# A nanobody on the helical face of BH1714

The nanobody covers a helical surface of the BH1714 protein from Halalkalibacterium halodurans, where exposed hydrophobic side chains lie among charged, mostly acidic ones.

Target sequence: MTVREHFFNMLEKVDQTLSEVEEQFEDGLRVGAYDDVAYHEAQLRLEQLNQELEGIVKSATPEQKEELERAVRQIRQLENRMILKR

Starting nanobody: QVQLQESGGGLVQAGGSLRLSCAASGGTSSLGVMAWFRQAPGKAREFAAGIILRFGYTDYEDSVKGRFTISRDNAKNTMYLQMNSLKPEDTAVYYCAARRVGSKGYLDNEEKYSYWGKGTQVTVSS

In silico complex, binder last:
């Protein structure tokens, strides 16, 4: 797997994880059934994802680093939204 | 059912520019990647440009880098391909393609795209 493919696969993993967490969170809010266990599991997934992204920053090109920073910001935004709206 | 419709193709002189559009409709919230593929006469269809919709990450086939720019309108489900400095070898049918979030594979992997437009002809005269 090339460095470019590894970087791309990580972004797709972030995209998939955010989509899943967002859907579960929004569905739970809509039906009033988003419990503390689901919340903590989602937060752990997002934090693990952030740690994985930090692990590849050292080998990232300047352009890739900008893309990674955007991804981290979106993860943090979702984490904050879940804290504020739970 | 996701549907894709291309527009903006046509005839242009070498050195000219065209802007292709791809309008997406029907269940588009699950789309993760969109791309342009092209098929020149007598050749296999090949990747030209792709974009991860959430992050705006782009990549291009080497022969179009610096001349083509893929982009998306964040408020619309529309993808664009700005094609500058066109050459006769850019003559092809251009197809819009899309795939859902979690469809693993690099941007250029044609087999990973589930949704395809009908194509729009681009002809570059010398």
């Amino acid at each position: 797997m090339t460095v470019r493919e590894h970087f791309f696969n990580m972004l797709e993993k972030v995209d998939q994880t955010l989509s899943e967490v967002e859907e579960q969170f929004e569905d739970g809010l809509r039906v009033g059934a988003y419990d503390d266990v689901a919340y903590h599991e989602a937060q752990l997934r997002l934090e693990q994802l952030n740690q994985e992204l930090e692990g590849i920053v050292k080998s990232a090109t300047p352009e890739q680093k900008e893309e990674l920073e955007r991804a981290v910001r979106q993860i943090r935004q979702l984490e904050n939204r879940m804290i504020l709206k739970r | 059912q996701v549907q894709l419709q291309e527009s903006g193709g046509g005839l242009v002189q070498a050195g000219g520019s065209l802007r292709l559009s791809c309008a997406a409709s029907g269940g588009t919230s699950s789309l993760g990647v969109m791309a342009w593929f092209r098929q020149a006469p007598g050749k296999a269809r090949e990747f030209a440009a792709g974009i991860i919709l959430r992050f705006g990450y782009t990549d291009y086939e080497d022969s179009v880098k610096g001349r083509f720019t893929i982009s998306r309108d964040n408020a619309k489900n529309t993808m664009y391909l700005q094609m500058n400095s066109l050459k006769p070898e850019d003559t092809a049918v251009y197809y819009c393609a899309a795939r859902r979030v979690g469809s693993k594979g690099y941007l250029d992997n044609e087999e990973k795209y589930s949704y395809w437009g009908k194509g729009t002809q681009v002809t570059v005269s010398s």

The binder's CDR2 lies across the target's F8, L11 and V14, with CDR3 alongside, covering F8 and reaching E12 and Q16. Residues are numbered sequentially along each chain, not by an antibody scheme. All structures and binding outcomes here are predictions, untested by experiment. Each mutant is made from the best design so far and compared with it.

## CDR2 and its neighbors

I52L+F55Y changes two CDR2 residues: I52 rests on the target's F8 and L11, and F55 on its L11, V14, D15, A71 and Q74. Carrying both, the nanobody is probably a far weaker binder. No reliable pose emerges, and the loss cannot be assigned to either replacement.

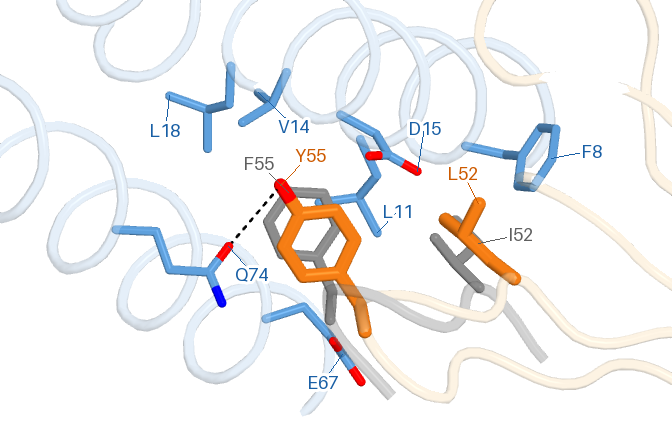
F55Y and I52L near target F8, L11 and V14, with old side chains gray, new ones orange and target residues blue. Throughout, dashed lines are the polar contacts of just the one model drawn; the text counts only contacts that most of the models share.

R54L+Y57D replaces an arginine that forms salt bridges with target D15 and E22, and a tyrosine lying against target F7, F8, L11 and E67. The mutant is predicted to stick far worse. Its placement is uncertain, but exchanging a positive charge for a negative one plausibly suits this acidic surface poorly.

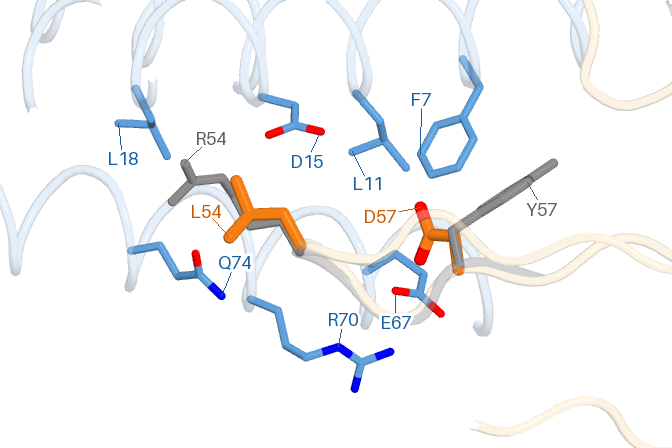
R54L and Y57D with target F7, L11, D15 and E67.

G32N+F55Y pairs the tyrosine at 55 with a replacement in CDR1, where G32 only grazes target D15. The pair appears to impair predicted binding severely, leaving no dependable pose. Both tyrosine mutants fare badly, which casts suspicion on the added hydroxyl without isolating it.

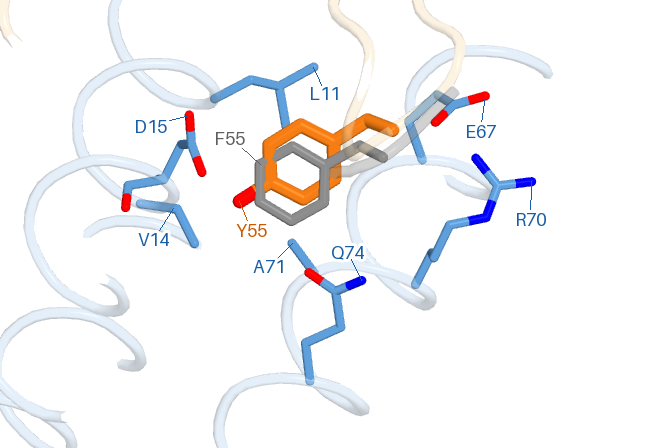
F55Y with target L11, V14, A71 and Q74.

F55V+S103D shrinks the side chain over target L11 and V14 and puts an acid in CDR3, where S103 brushes target E12. Under these replacements, modelled binding is far worse. The complex is unresolved; valine may be too short, or aspartate may repel E12.

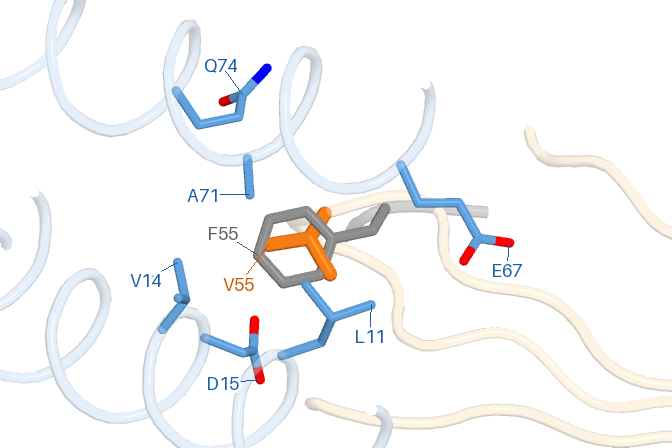
F55V with target L11, V14 and A71.

Y57M+Y106N removes two rings that touch target F8, with CDR3's Y106 also meeting target R4. Carrying these, the nanobody is probably a much weaker binder. M57 keeps the tyrosine's partners, whereas N106 leaves R4 and F8 for target E5. That points tentatively to position 106.

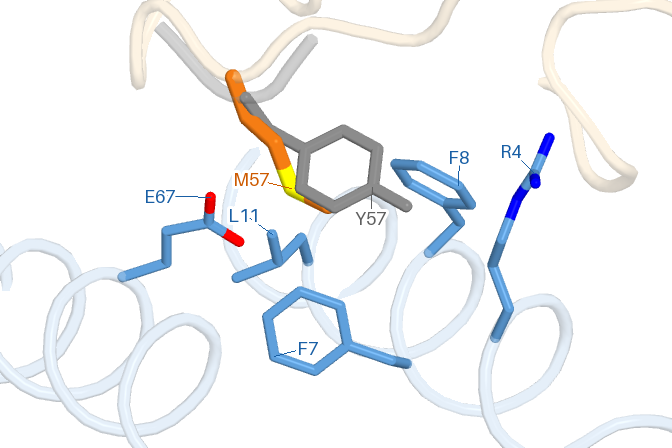
Y57M with target F7, F8, L11 and E67.

F55W alone enlarges the ring over target L11 and V14. The binder bearing it is expected to stick worse. W55 gains a hydrogen bond to the target's L11 backbone, but binder I52 loses target L11 and binder Y57 loses target E67. The larger ring seems to disturb its neighbors' packing.

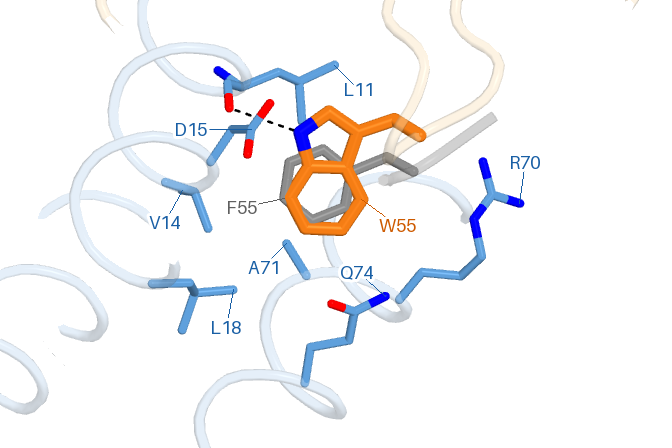
F55W with target L11, V14, R70 and A71.

## The acidic edge and the patch around target F8

L31R alters a CDR1 residue with no steady target contact. It appears to have little effect on predicted binding. R31 reaches target S19 and forms a salt bridge with E22, while binder F55 loses its backbone hydrogen bond to target R70. An exposed salt bridge may gain little, since water competes for both charges.

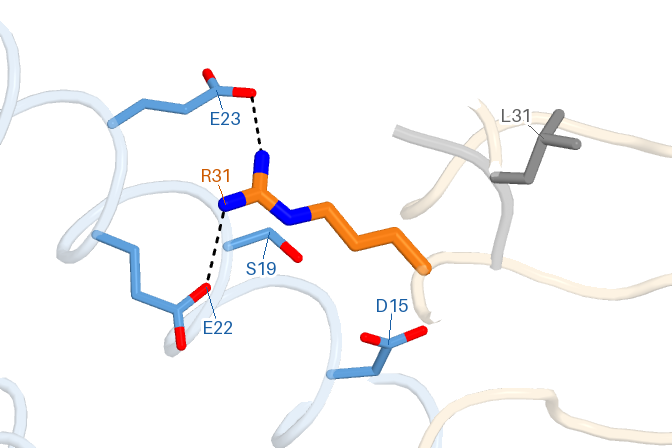
L31R with target S19, E22 and E23.

R54M removes the charge that pairs with target D15 and E22 but keeps a long side chain. Under R54M, computed binding is far worse, and no convincing pose remains. With nothing else changed, the arginine's charged, hydrogen-bonding tip is probably what matters.

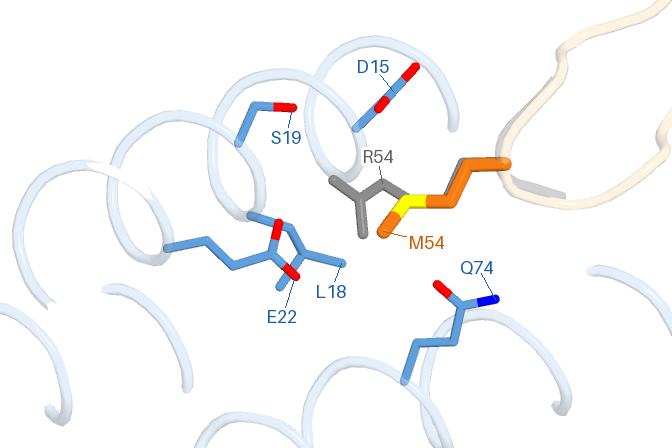
R54M with target D15, L18, S19 and E22.

L31R+L107W revisits the non-contacting L31 and enlarges L107, a CDR3 residue resting on target F8. Carrying both, the nanobody is probably a stronger binder, and it becomes the best design so far. R31 again meets target S19 and E22, and W107 stays on F8, although binder Y57 loses that contact. Since L31R alone is neutral, the gain likely comes from tryptophan covering F8 more broadly.

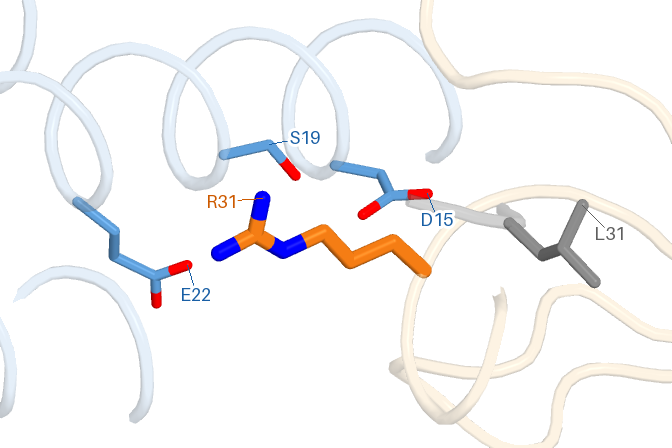
L31R with target D15, S19 and E22.

## The hydrophobic center and the CDR3 rim

F55L+G102D changes F55, now touching target L11, V14, A71 and Q74, and G102, which skims target Q16. The mutant is predicted to stick about as well as the best design so far. L55 holds only L11 and V14, and D102 adds no firm contact.

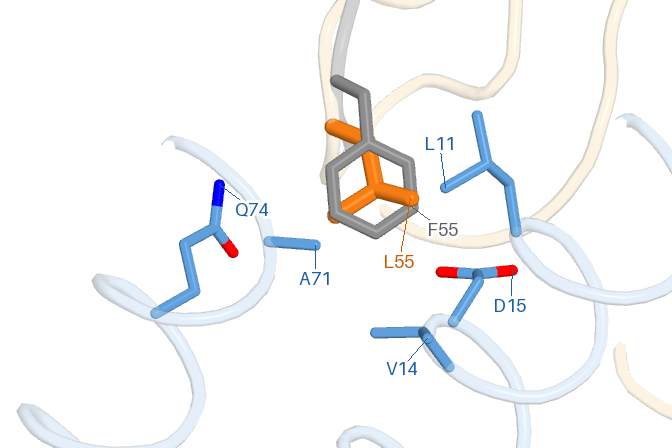
F55L with target L11, V14, A71 and Q74.

F55L alone replaces the same ring over target L11 and V14. It appears to improve predicted binding and is carried forward. L55 touches L11, V14 and A71, binder I52 reaches target D15, and framework residues Y60 and D62 engage target R4. Leucine may let the binder settle more closely. By comparison, G102D seems to cancel this gain, perhaps through repulsion from nearby target acids.

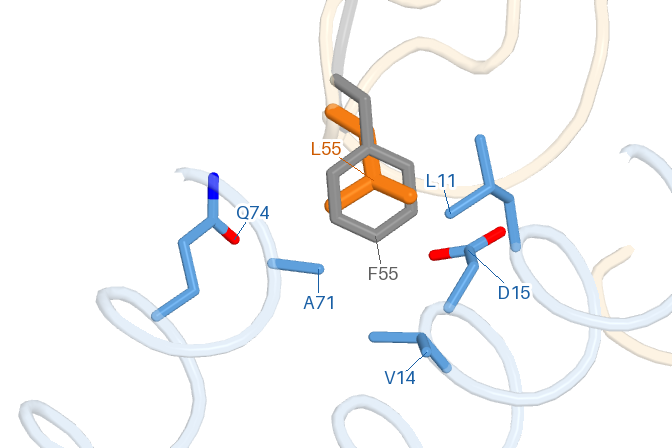
F55L with target L11, V14, D15 and A71.

G105L adds bulk to a CDR3 glycine that lightly touches target F8 and E12. Under G105L, modelled binding is worse. The leucine makes no closer contact, and binder V101 loses target S19. The loop may need glycine's conformational freedom here.

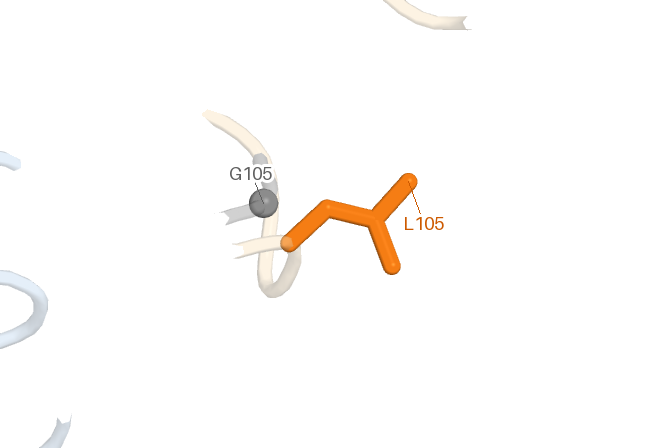
Close-up of G105L.

G102I+Y106I replaces the glycine near target Q16 and the tyrosine now lying on target E5 and F8. Carrying these, the nanobody is probably a far weaker binder. No trustworthy pose is found. The result echoes the mutant containing Y106N, though neither isolates the tyrosine.

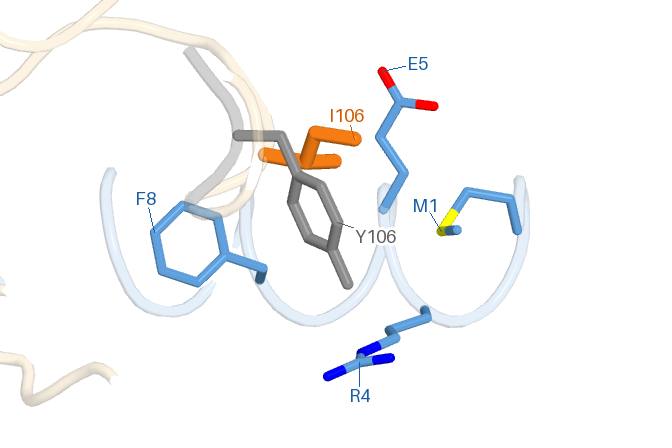
Y106I with target R4, E5 and F8.

D59E+G102Y lengthens the CDR2 acid paired with target R4 and puts a ring at the glycine beside target Q16. The mutant is expected to stick about equally well, and is not kept. E59 preserves the salt bridge, and Y102 spreads over target N9, E12, K13 and Q16. Binder R54, however, loses its bonds to target D15 and S19, which may offset the new packing.

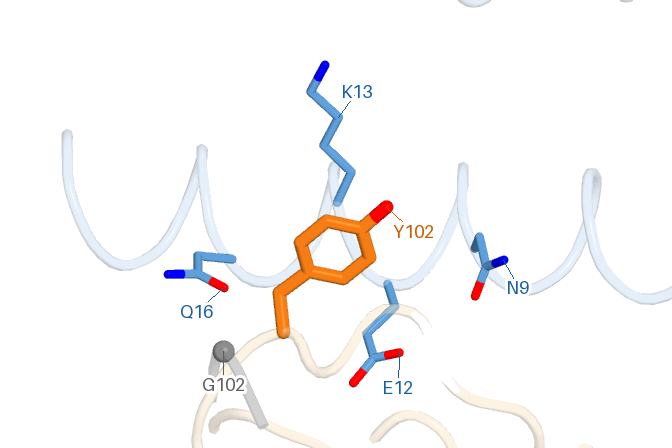
G102Y with target N9, E12, K13 and Q16.

## CDR1 and the residues around target D15

R31S+V33I removes the CDR1 salt bridge to target E22 and enlarges a valine just short of target F8 and E12. The pair appears to leave predicted binding essentially unchanged, and is set aside. S31 hydrogen-bonds to target S19 and I33 reaches F8 and E12, while binder L55 slips off target A71. Again the charge at 31 looks dispensable.

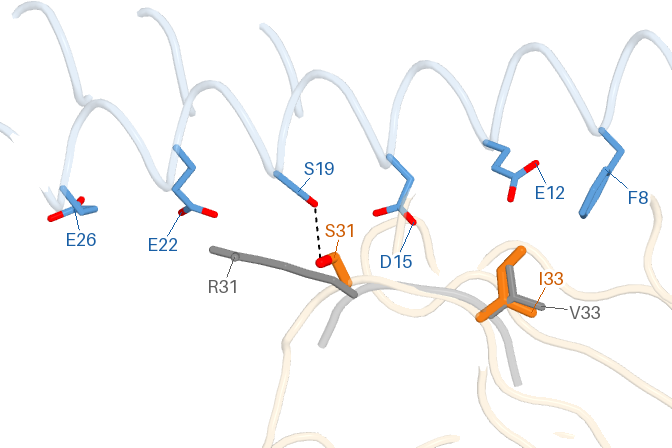
R31S and V33I with target F8, E12, S19 and E22.

G32D+Y106I changes a glycine whose backbone hydrogen-bonds to target D15, along with the tyrosine on target E5 and F8. Under these replacements, computed binding is far worse, with no settled pose. An acid beside D15 and the loss of the ring are both plausible causes.

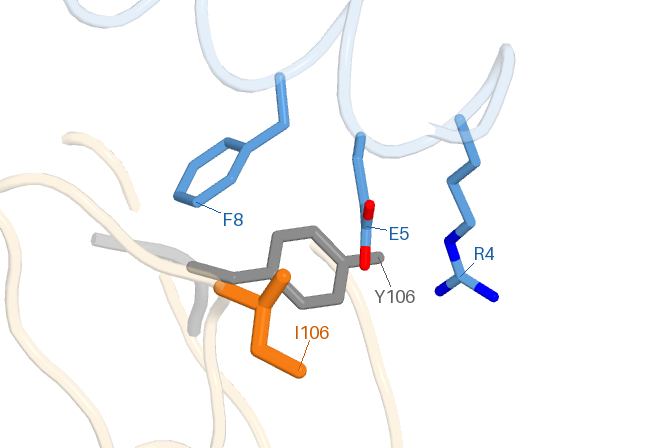
Y106I with target R4, E5 and F8.

I52R+L55I alters I52, on target F8, L11 and D15, and L55, on target L11, V14 and A71. Carrying both, the nanobody is probably a much weaker binder. It cannot be placed with confidence. Arginine may bury a charge against hydrophobic residues, or isoleucine's branching near the backbone may fit poorly.

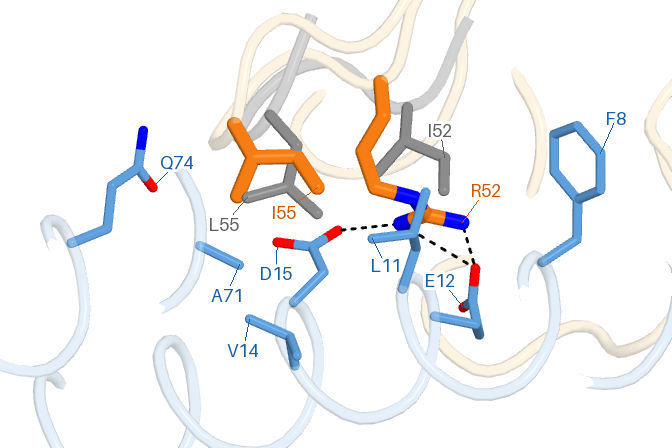
I52R and L55I with target F8, L11, V14 and D15.

L55N+G105S makes the side chain over target L11 and V14 polar and replaces the glycine near target F8 and E12. The mutant is predicted to stick far worse. N55 and S105 only graze the target, and binder R54 loses its bonds to target D15 and S19. Lost hydrophobic packing is a likely cause, though the glycine replacement may contribute.

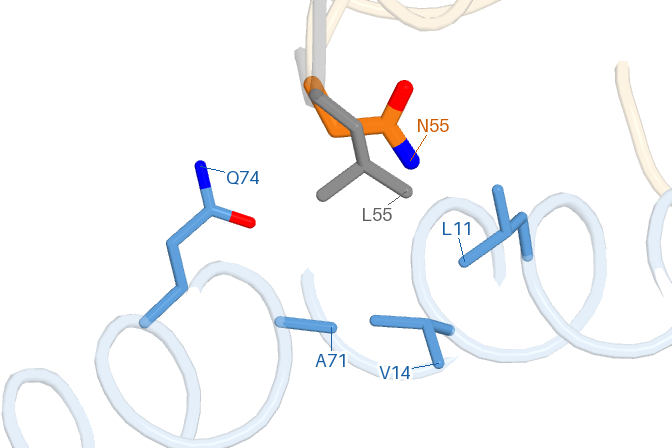
L55N with target L11, V14, A71 and Q74.

I52L+R99G reshapes the side chain on target F8, L11 and D15 and removes a CDR3 salt bridge to target E12. The pair appears to improve predicted binding and is kept. L52 retains its partners, and G99 makes no steady contact. The backbones of binder R54 and L55 now hydrogen-bond to D15, while R54 gives up that salt bridge and bonds to target Q74. CDR2 may be seated better, but neither replacement can be credited alone.

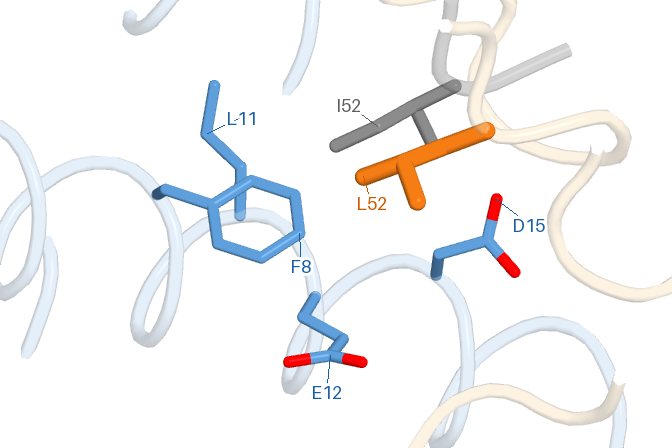
I52L with target F8, L11, E12 and D15.

## What the target wants

The best design overall carries L31R+I52L+F55L+R99G+L107W. It is predicted to bind far better than the starting nanobody, with a confidently modelled interface.

Final nanobody: QVQLQESGGGLVQAGGSLRLSCAASGGTSSRGVMAWFRQAPGKAREFAAGILLRLGYTDYEDSVKGRFTISRDNAKNTMYLQMNSLKPEDTAVYYCAAGRVGSKGYWDNEEKYSYWGKGTQVTVSS

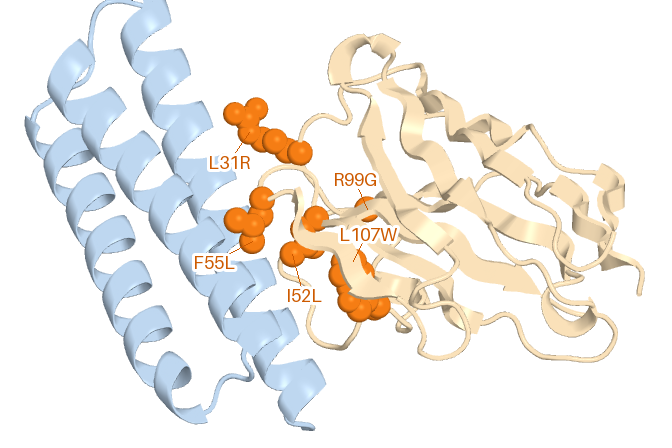
The whole final complex, with the target pale blue, the binder pale orange and side chains that differ from the start as orange spheres.

The predictions favor a hydrophobic center: binder L52 and L55 over target F8, L11 and V14, with Y57 beside them on target F7 and L11. At 55, leucine beats phenylalanine, which beats tryptophan. In CDR3 they favor aromatic cover for target F8 from W107 and, on less direct evidence, Y106.

Around that center they favor arginine at binder position 54, facing target E22 and Q74, and CDR2 backbone hydrogen bonds to target D15. The binder's acids D59 and D62 meet target R4, while its K65 and K112 pair with target E63 and E12; of these, only D59 is varied. The salt bridges from binder positions 31 and 99 look optional.

The predictions argue most directly against methionine at 54, tryptophan at 55 and leucine in place of G105. Paired replacements also caution against polar or beta-branched residues at 55, a charge at 52, loss of the ring at 106, and new acids facing the target's E12 and D15.